# An antibody Fv against a plasmid maintenance antidote protein

The target is the plasmid maintenance system antidote protein from Gammaproteobacteria: MTYQQHQPPHVGALIYRTYIEPFEHVSANKIASALGVAPSTFNRLLNGKSDLSPEMAVKLSAVLGGSAESWLRLQESYDLWQARQQVNTQSLRRMKFDEPSMSQAATA

The starting binder is an antibody Fv: VH: EVQLVESGGGLVQPGGSLRLSCAASGYTFDYSTFHWVRQAPGKGLEWIGGIFIGLERKIFSPKFKGRFTISADTSKNTAYLQMNSLRAEDTAVYYCARYTWNGEGAYWGQGTLVTVSS VL: DIQMTQSPSSLSASVGDRVTITCRASSSISSSYYHWYQQKPGKAPKLLIYSASKNQSGVPSRFSGSRSGTDFTLTISSLQPEDFATYYCQQDKGGVTFGQGTKVEIK

The predicted pose of the binder on its target:
């Protein structure tokens, strides 16, 4: 399957929409405190100024739920979409890797 | 493109239980939410609850909390609605809907009828 | 708990008419939480407008959405025969609430 349906959000935008904006008593600073990180570190993530690290994924899993793997997959989806917008593959060619026994055993 | 197929509807007596399934085919985003919505005959749309599959986050309408539960199996691209202690007023067409995180590309199945009657 | 008050509950119009449907939200939230759906008898709802004003792919340009404060408006600039349906607004901040629907009927 090679089709894309929609531009994925940056993980920070997803966190804001899912865990902050709907709740009157939740702030970025409250979550940063619960994560044990500086507010500036967390705000950079929320604003798309930094990417989700594995260390942060473990913390988000512990504090917000979901698995660290799921958090990293969300970051991967965003990164791949960005990369596909920037990388032209039309001039790239698939390398072929013959098995040694296919060609060379037949000639020996 | 994306297809959603609800199943598990049917006739059930008051007090009974049913489990509905919503199978997605094609491509499912990790940041998608699945929602259950019902529509009684001649009535409007009523939200039951939803699940953000990638983050395993569930939310429910207060009306249904306790009687209905939602789950998902991401390996099968399937969401489930478990309905318990069914009443006549639960008679409706039950839809599942899949949204991206911001509502774009929302797609609904054709629904499955649940009839609660003696 | 955000309530959506949709008006009118029904209207009659002729092909070619400009039609306006309004939803009022009980509190102000980001436009990204507001959506409009069309439903024809016996069919599932179909997304028309997401994030208050953005047309879903494949939705004709005669449909448009706008916002003024807590008032969200769906406009059909020139009603077509296939547009006779029931329309619902929806918000999805924290939970989901639908308006009660507006039935658009042929005059």
């Amino acid at each position: 399957m090679t089709y894309q349906q929609h531009q994925p959000p940056h993980v920070g935008a997803l966190i804001y929409r899912t865990y902050i904006e709907p709740f009157e008593h939740v702030s970025a600073n409250k979550i940063a405190s619960a994560l044990g990180v500086a507010p500036s570190t967390f705000n950079r993530l929320l604003n798309g100024k930094s990417d989700l690290s594995p260390e942060m994924a473990v913390k988000l899993s512990a504090v917000l739920g979901g698995s660290a793997e799921s958090w990293l997959r969300l970051q991967e989806s965003y990164d791949l979409w960005q990369a596909r917008q920037q990388v032209n593959t039309q001039s790239l060619r698939r390398m072929k890797f013959d098995e040694p026994s296919m060609s060379q055993a037949a000639t020996a | 493109e994306v297809q959603l197929v609800e199943s598990g509807g049917g006739l059930v007596q008051p007090g009974g239980s049913l489990r509905l399934s919503c199978a997605a085919s094609g491509y499912t985003f990790d940041y998608s939410t699945f929602h259950w919505v019902r529509q009684a005959p001649g009535k409007g749309l009523e939200w039951i609850g939803g699940i953000f599959i990638g983050l395993e986050r569930k939310i429910f309408s207060p009306k249904f909390k306790g009687r209905f539960t939602i789950s998902a199996d991401t390996s099968k691209n399937t969401a489930y609605l478990q309905m318990n202690s069914l009443r006549a007023e639960d008679t409706a067409v039950y839809y599942c809907a899949r949204y991206t995180w911001n509502g774009e590309g929302a797609y609904w199945g054709q629904g499955t009828l649940v009839t609660v009657s003696s | 708990d955000i309530q959506m008050t949709q008006s009118p509950s029904s209207l009659s119009a002729s092909v070619g008419d400009r039609v306006t449907i309004t939803c009022r939200a009980s509190s102000s939230i980001s436009s990204s939480y507001y959506h409009w759906y069309q439903q024809k008898p016996g069919k599932a709802p179909k997304l028309l407008i997401y994030s208050a004003s953005k047309n879903q792919s494949g939705v004709p340009s005669r449909f448009s959405g706008s916002r003024s404060g807590t008032d969200f408006t769906l406009t059909i600039s020139s009603l077509q025969p296939e547009d006779f349906a029931t329309y619902y607004c929806q918000q999805d901040k924290g939970g989901v609430t639908f308006g009660q629907g507006t039935k658009v009927e042929i005059k």

Numbering is sequential along each chain. The site includes a target loop carrying H6, P8 and P9, a helix and adjoining loop from A13 to F23, and another helix carrying S70, W71, R73 and L74. The heavy chain spans all three, while the light chain meets target R17 and E21. All structures and outcomes here are predictions, with no measurements behind them.

## Around target R17 and Y19

Heavy-chain F29 touches target Q5 and H6, heavy-chain W101 touches P9 and R17, and light-chain S32 hydrogen-bonds to R17. Before ordering heavy-chain F29M and W101F with light-chain S32D, should we expect binding to suffer?

No, the set is predicted to be essentially neutral, so the starting design remains the template, meaning the best design so far. The new phenylalanine keeps the tryptophan's contacts and adds target A13 and L14, while the methionine loses steady contact and the aspartate only grazes R17. Gains and losses may cancel.

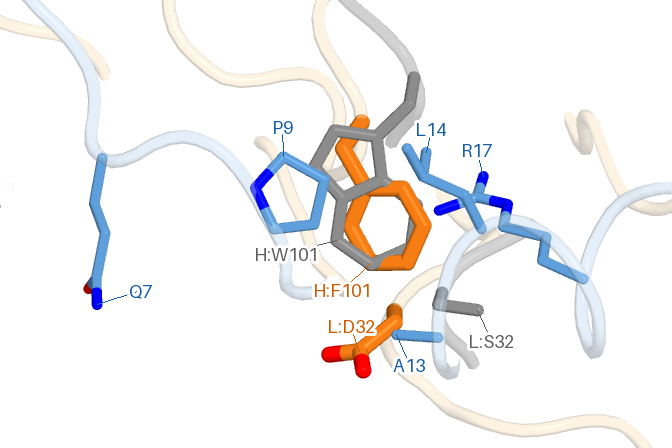
Heavy-chain W101F and light-chain S32D near target P9, A13, L14 and R17, with old side chains gray, new ones orange and target residues blue. Each close-up shows one of several predicted models, with close polar atoms joined by dashes; the text goes by what most predictions agree on, which may be fewer bonds.

Heavy-chain L55 rests against target Y19, W71 and L74. Should L55I be considered a downgrade?

No, it is modelled as a lateral move and is not kept. Isoleucine trades target L74 for T18, suggesting that either aliphatic shape suits this hydrophobic patch.

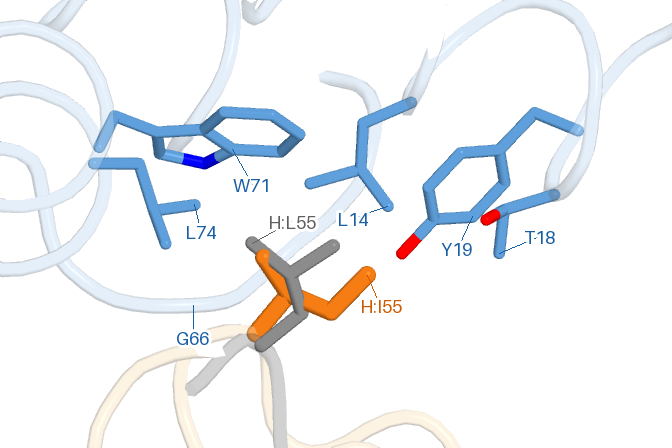
Heavy-chain L55I near target T18, Y19, W71 and L74.

Light-chain S30, in CDR-L1, has no steady target contact. Is S30D likely to hurt the interaction?

No, the predicted interaction stays about the same, and the template stands. Aspartate finds no lasting partner either, which probably explains the indifference.

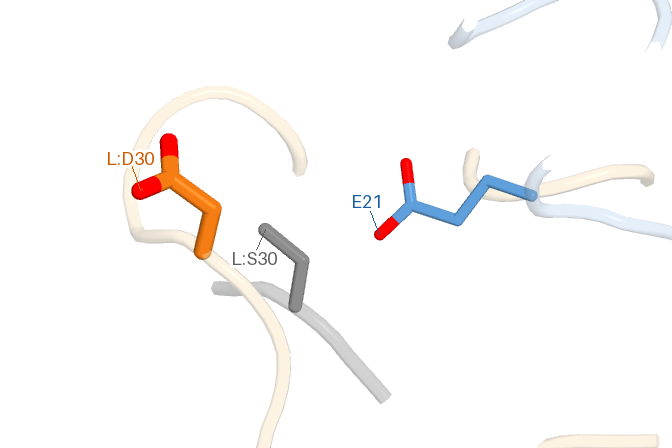
Light-chain S30D, shown with target E21.

## CDR-H2 and the target helices

Heavy-chain R57 lies against target Y19 and F23, while heavy-chain R98 makes no lasting target contact. Do R57F and R98H together impair binding?

No, they improve predicted binding, and this variant becomes the template. Phenylalanine covers target T18 as well as Y19 and F23, and the histidine stays off the target. A ring plausibly suits these aromatic neighbours better than a charge does, though neither change is tested alone.

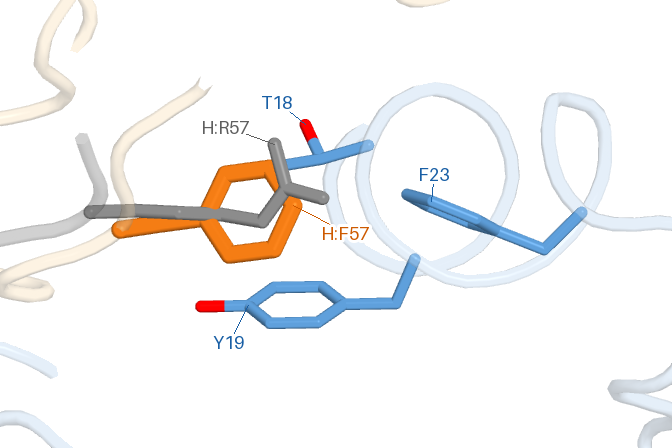
Heavy-chain R57F near target T18, Y19 and F23.

Heavy-chain G54 makes a backbone hydrogen bond to target S70. Before G54I goes on an order sheet, does it hurt binding?

No, it is predicted to help and is carried forward. Isoleucine keeps the bond and adds packing against target S70, R73 and L74, probably filling space that glycine leaves empty.

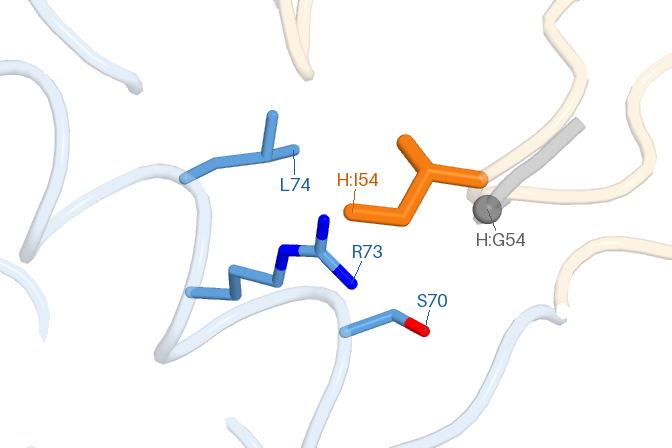
Heavy-chain G54I near target S70, R73 and L74.

## CDR-L3 and CDR-H3

Light-chain K93 leans on target E21 and P22. Is K93D a step down from the template?

Yes, it is a predicted downgrade, so lysine stays. Aspartate puts a negative charge beside target E21, and repulsion is a likely cost.

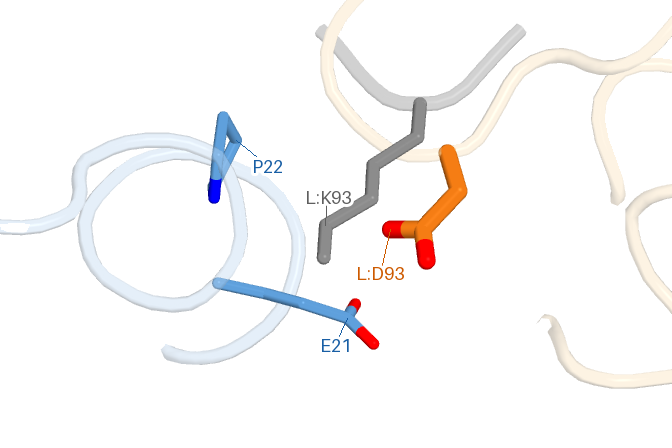
Light-chain K93D near target E21 and P22.

Heavy-chain G105 has no stable contact with the target. Would G105D be likely to harm the interaction?

No, computed binding is about level, and the change is not adopted. Aspartate touches and hydrogen-bonds to target H6, but heavy-chain E104 loses its contact there, so one acidic residue may simply replace another.

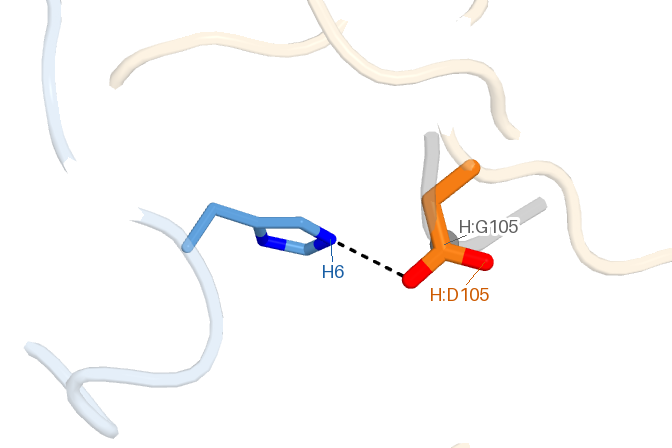
Heavy-chain G105D near target H6.

Does binding suffer when heavy-chain G105D, at that unengaged glycine, is paired with light-chain K93D, at the lysine touching target E21 and P22?

Yes, predicted binding is impaired, and the pair is dropped. Heavy-chain D105 bonds to target H6, while light-chain D93 only brushes E21 and P22. The single-change variants point to the lost lysine as the cause.

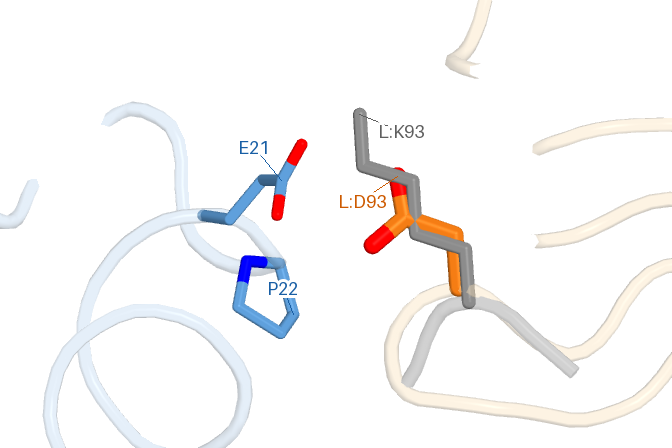
Light-chain K93D, shown with target E21 and P22.

## Around target R73, L14 and E21

Heavy-chain D30 forms a salt bridge with target R73 and a hydrogen bond with S77. Heavy-chain F52 touches target L14, and light-chain Y33 contacts R17 and hydrogen-bonds to E21. Before ordering heavy-chain D30L and F52L with light-chain Y33R, should we expect a loss?

No, the combination is predicted to help, and all three changes enter the template. Light-chain R33 forms a salt bridge with target E21, although it also lies against the like-charged R17. Heavy-chain L30 still touches target R73 without the polar bonds, and heavy-chain L52 only skims L14 and T18. Elsewhere, heavy-chain L55 gains target S70 and heavy-chain W101 gains L14. The new bridge and packing may outweigh the losses, but no single change can take the credit.

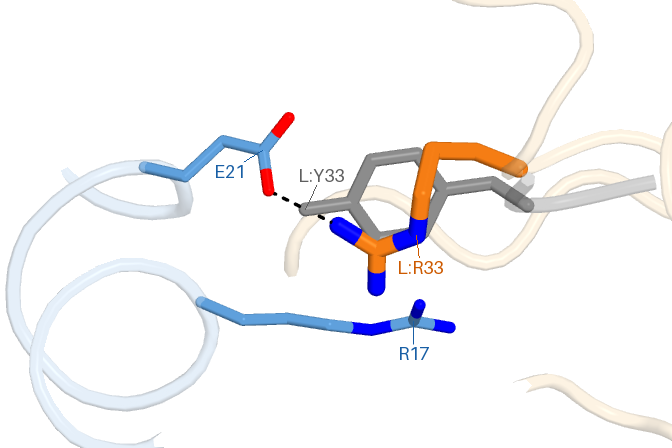
Light-chain Y33R near target R17 and E21.

## CDR-H3 beside target H6

Heavy-chain G105 still lacks a steady target partner. Should G105D count as a downgrade from this template?

No, it is again a lateral move in the model and is left out. Aspartate now scarcely reaches target H6, probably too little to matter.

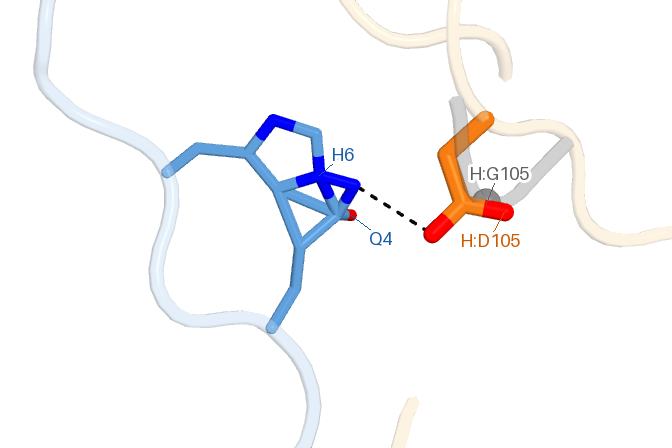
Heavy-chain G105D near target Q4 and H6.

Heavy-chain N102 only grazes target H6 and R17. Is N102D likely to weaken the interaction?

No, the interaction is expected to stay much the same, so asparagine remains. Aspartate makes only glancing contact with target R17, apparently without forming a salt bridge.

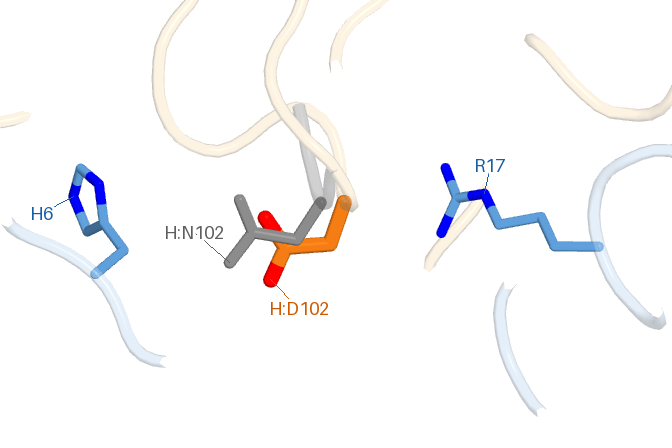
Heavy-chain N102D near target H6 and R17.

## The heavy-chain face

Heavy-chain I54 nestles against target S70, R73 and L74. Does I54F impair binding?

Yes, modelled binding is impaired, and isoleucine stays. Phenylalanine retains the backbone bond to target S70 but loses the packing. Its ring may be too bulky or too flat for this space.

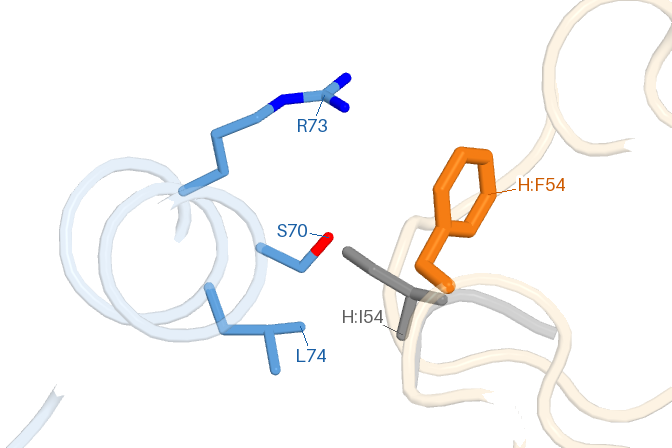
Heavy-chain I54F near target S70, R73 and L74.

Heavy-chain F57 covers target T18, Y19 and F23. Before F57L is ordered, should we expect it to hurt?

Yes, predicted binding suffers greatly, and the change is discarded. Leucine reaches only target Y19. Hydrophobicity alone seems insufficient where a broad ring can span the patch.

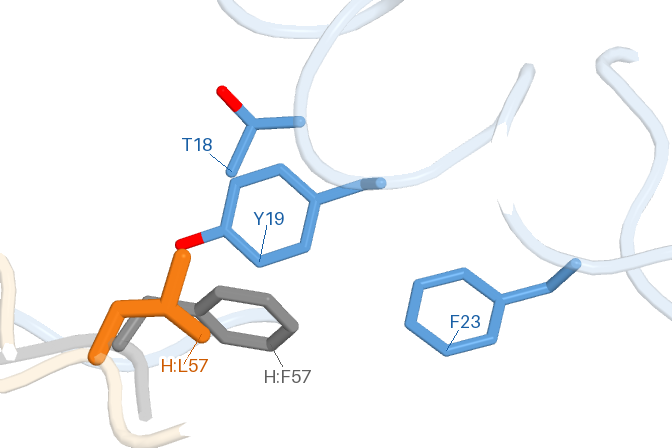
Heavy-chain F57L near target T18, Y19 and F23.

Heavy-chain Y27 has no steady target contact, heavy-chain L52 skims target L14 and T18, and heavy-chain W101 lies across P9, A13, L14 and R17. Is the variant with Y27F, L52F and W101I a downgrade?

Yes, it is a computed downgrade, and the template stands. Heavy-chain F27 reaches target Y3, while heavy-chain F52 makes only faint contacts. The isoleucine keeps the backbone bond to target R17 but packs against P9 alone. Losing the large ring is a plausible cause, though three changes and a shift in the binder's pose leave this uncertain.

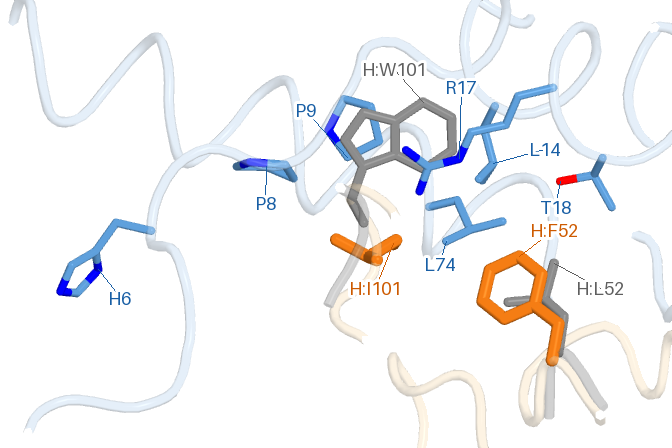
Heavy-chain W101I and L52F near target P9, L14, R17, T18 and L74.

Heavy-chain T100 just brushes target H6. Is T100Q likely to damage the interaction?

No, predicted binding is about unchanged, and threonine is retained. Glutamine makes no lasting target contact, but there is probably little to lose here.

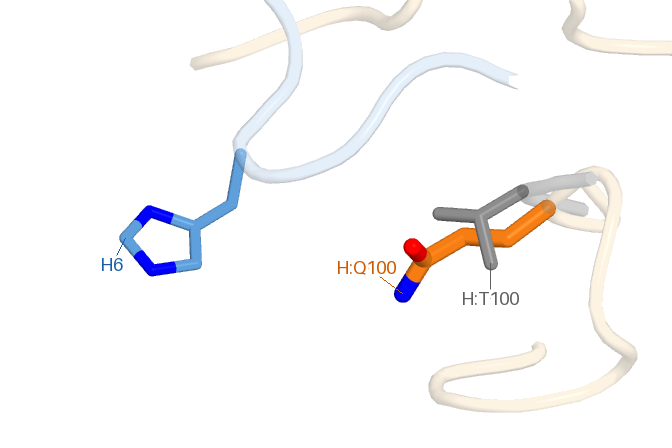
Heavy-chain T100Q near target H6.

Heavy-chain I54 sits against target S70, R73 and L74. Does I54Q weaken binding?

Yes, binding is predicted to weaken, so the template is unchanged. Like phenylalanine, glutamine keeps only the backbone bond to target S70. The position appears to favor a compact, branched hydrophobic group.

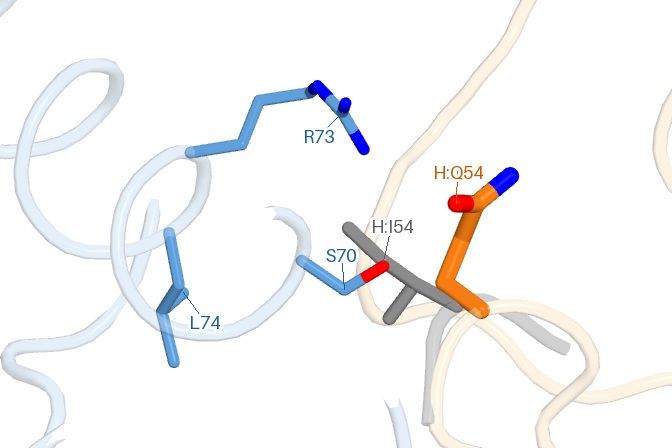
Heavy-chain I54Q near target S70, R73 and L74.

## The whole interface

The best design carries heavy-chain D30L, F52L, G54I, R57F and R98H with light-chain Y33R. Its interface is confidently modelled, and it is predicted to bind far better than the starting design.

Its sequence is: VH: EVQLVESGGGLVQPGGSLRLSCAASGYTFLYSTFHWVRQAPGKGLEWIGGILIILEFKIFSPKFKGRFTISADTSKNTAYLQMNSLRAEDTAVYYCAHYTWNGEGAYWGQGTLVTVSS VL: DIQMTQSPSSLSASVGDRVTITCRASSSISSSRYHWYQQKPGKAPKLLIYSASKNQSGVPSRFSGSRSGTDFTLTISSLQPEDFATYYCQQDKGGVTFGQGTKVEIK

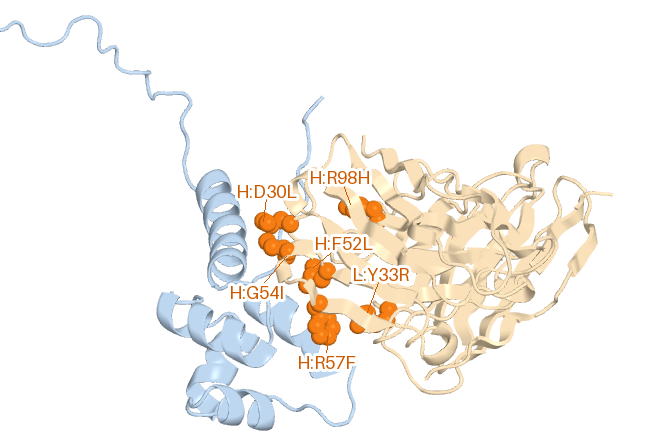
The final complex, with the target pale blue, the binder pale orange and side chains that differ from the start as orange spheres.

The predictions favor hydrophobic side chains matched in shape to the target helices. The clearest cases are an aromatic ring at heavy-chain 57, across target T18, Y19 and F23, and isoleucine at heavy-chain 54, against target S70, R73 and L74. Heavy-chain 55 accepts leucine or isoleucine. Heavy-chain 101 seems to prefer an aromatic residue, though it is never changed alone. Heavy-chain Y31, never varied, covers target P8, P9, L14 and L74.

On the light-chain side, the favored design places R33 and K93 beside target E21, and light-chain D92 pairs with target R17. The predictions argue against aspartate at light-chain 93, leucine at heavy-chain 57, and glycine, phenylalanine or glutamine at heavy-chain 54. They show no clear gain from the polar changes tried at the fringe, at light-chain 30 and heavy-chain 100, 102 and 105.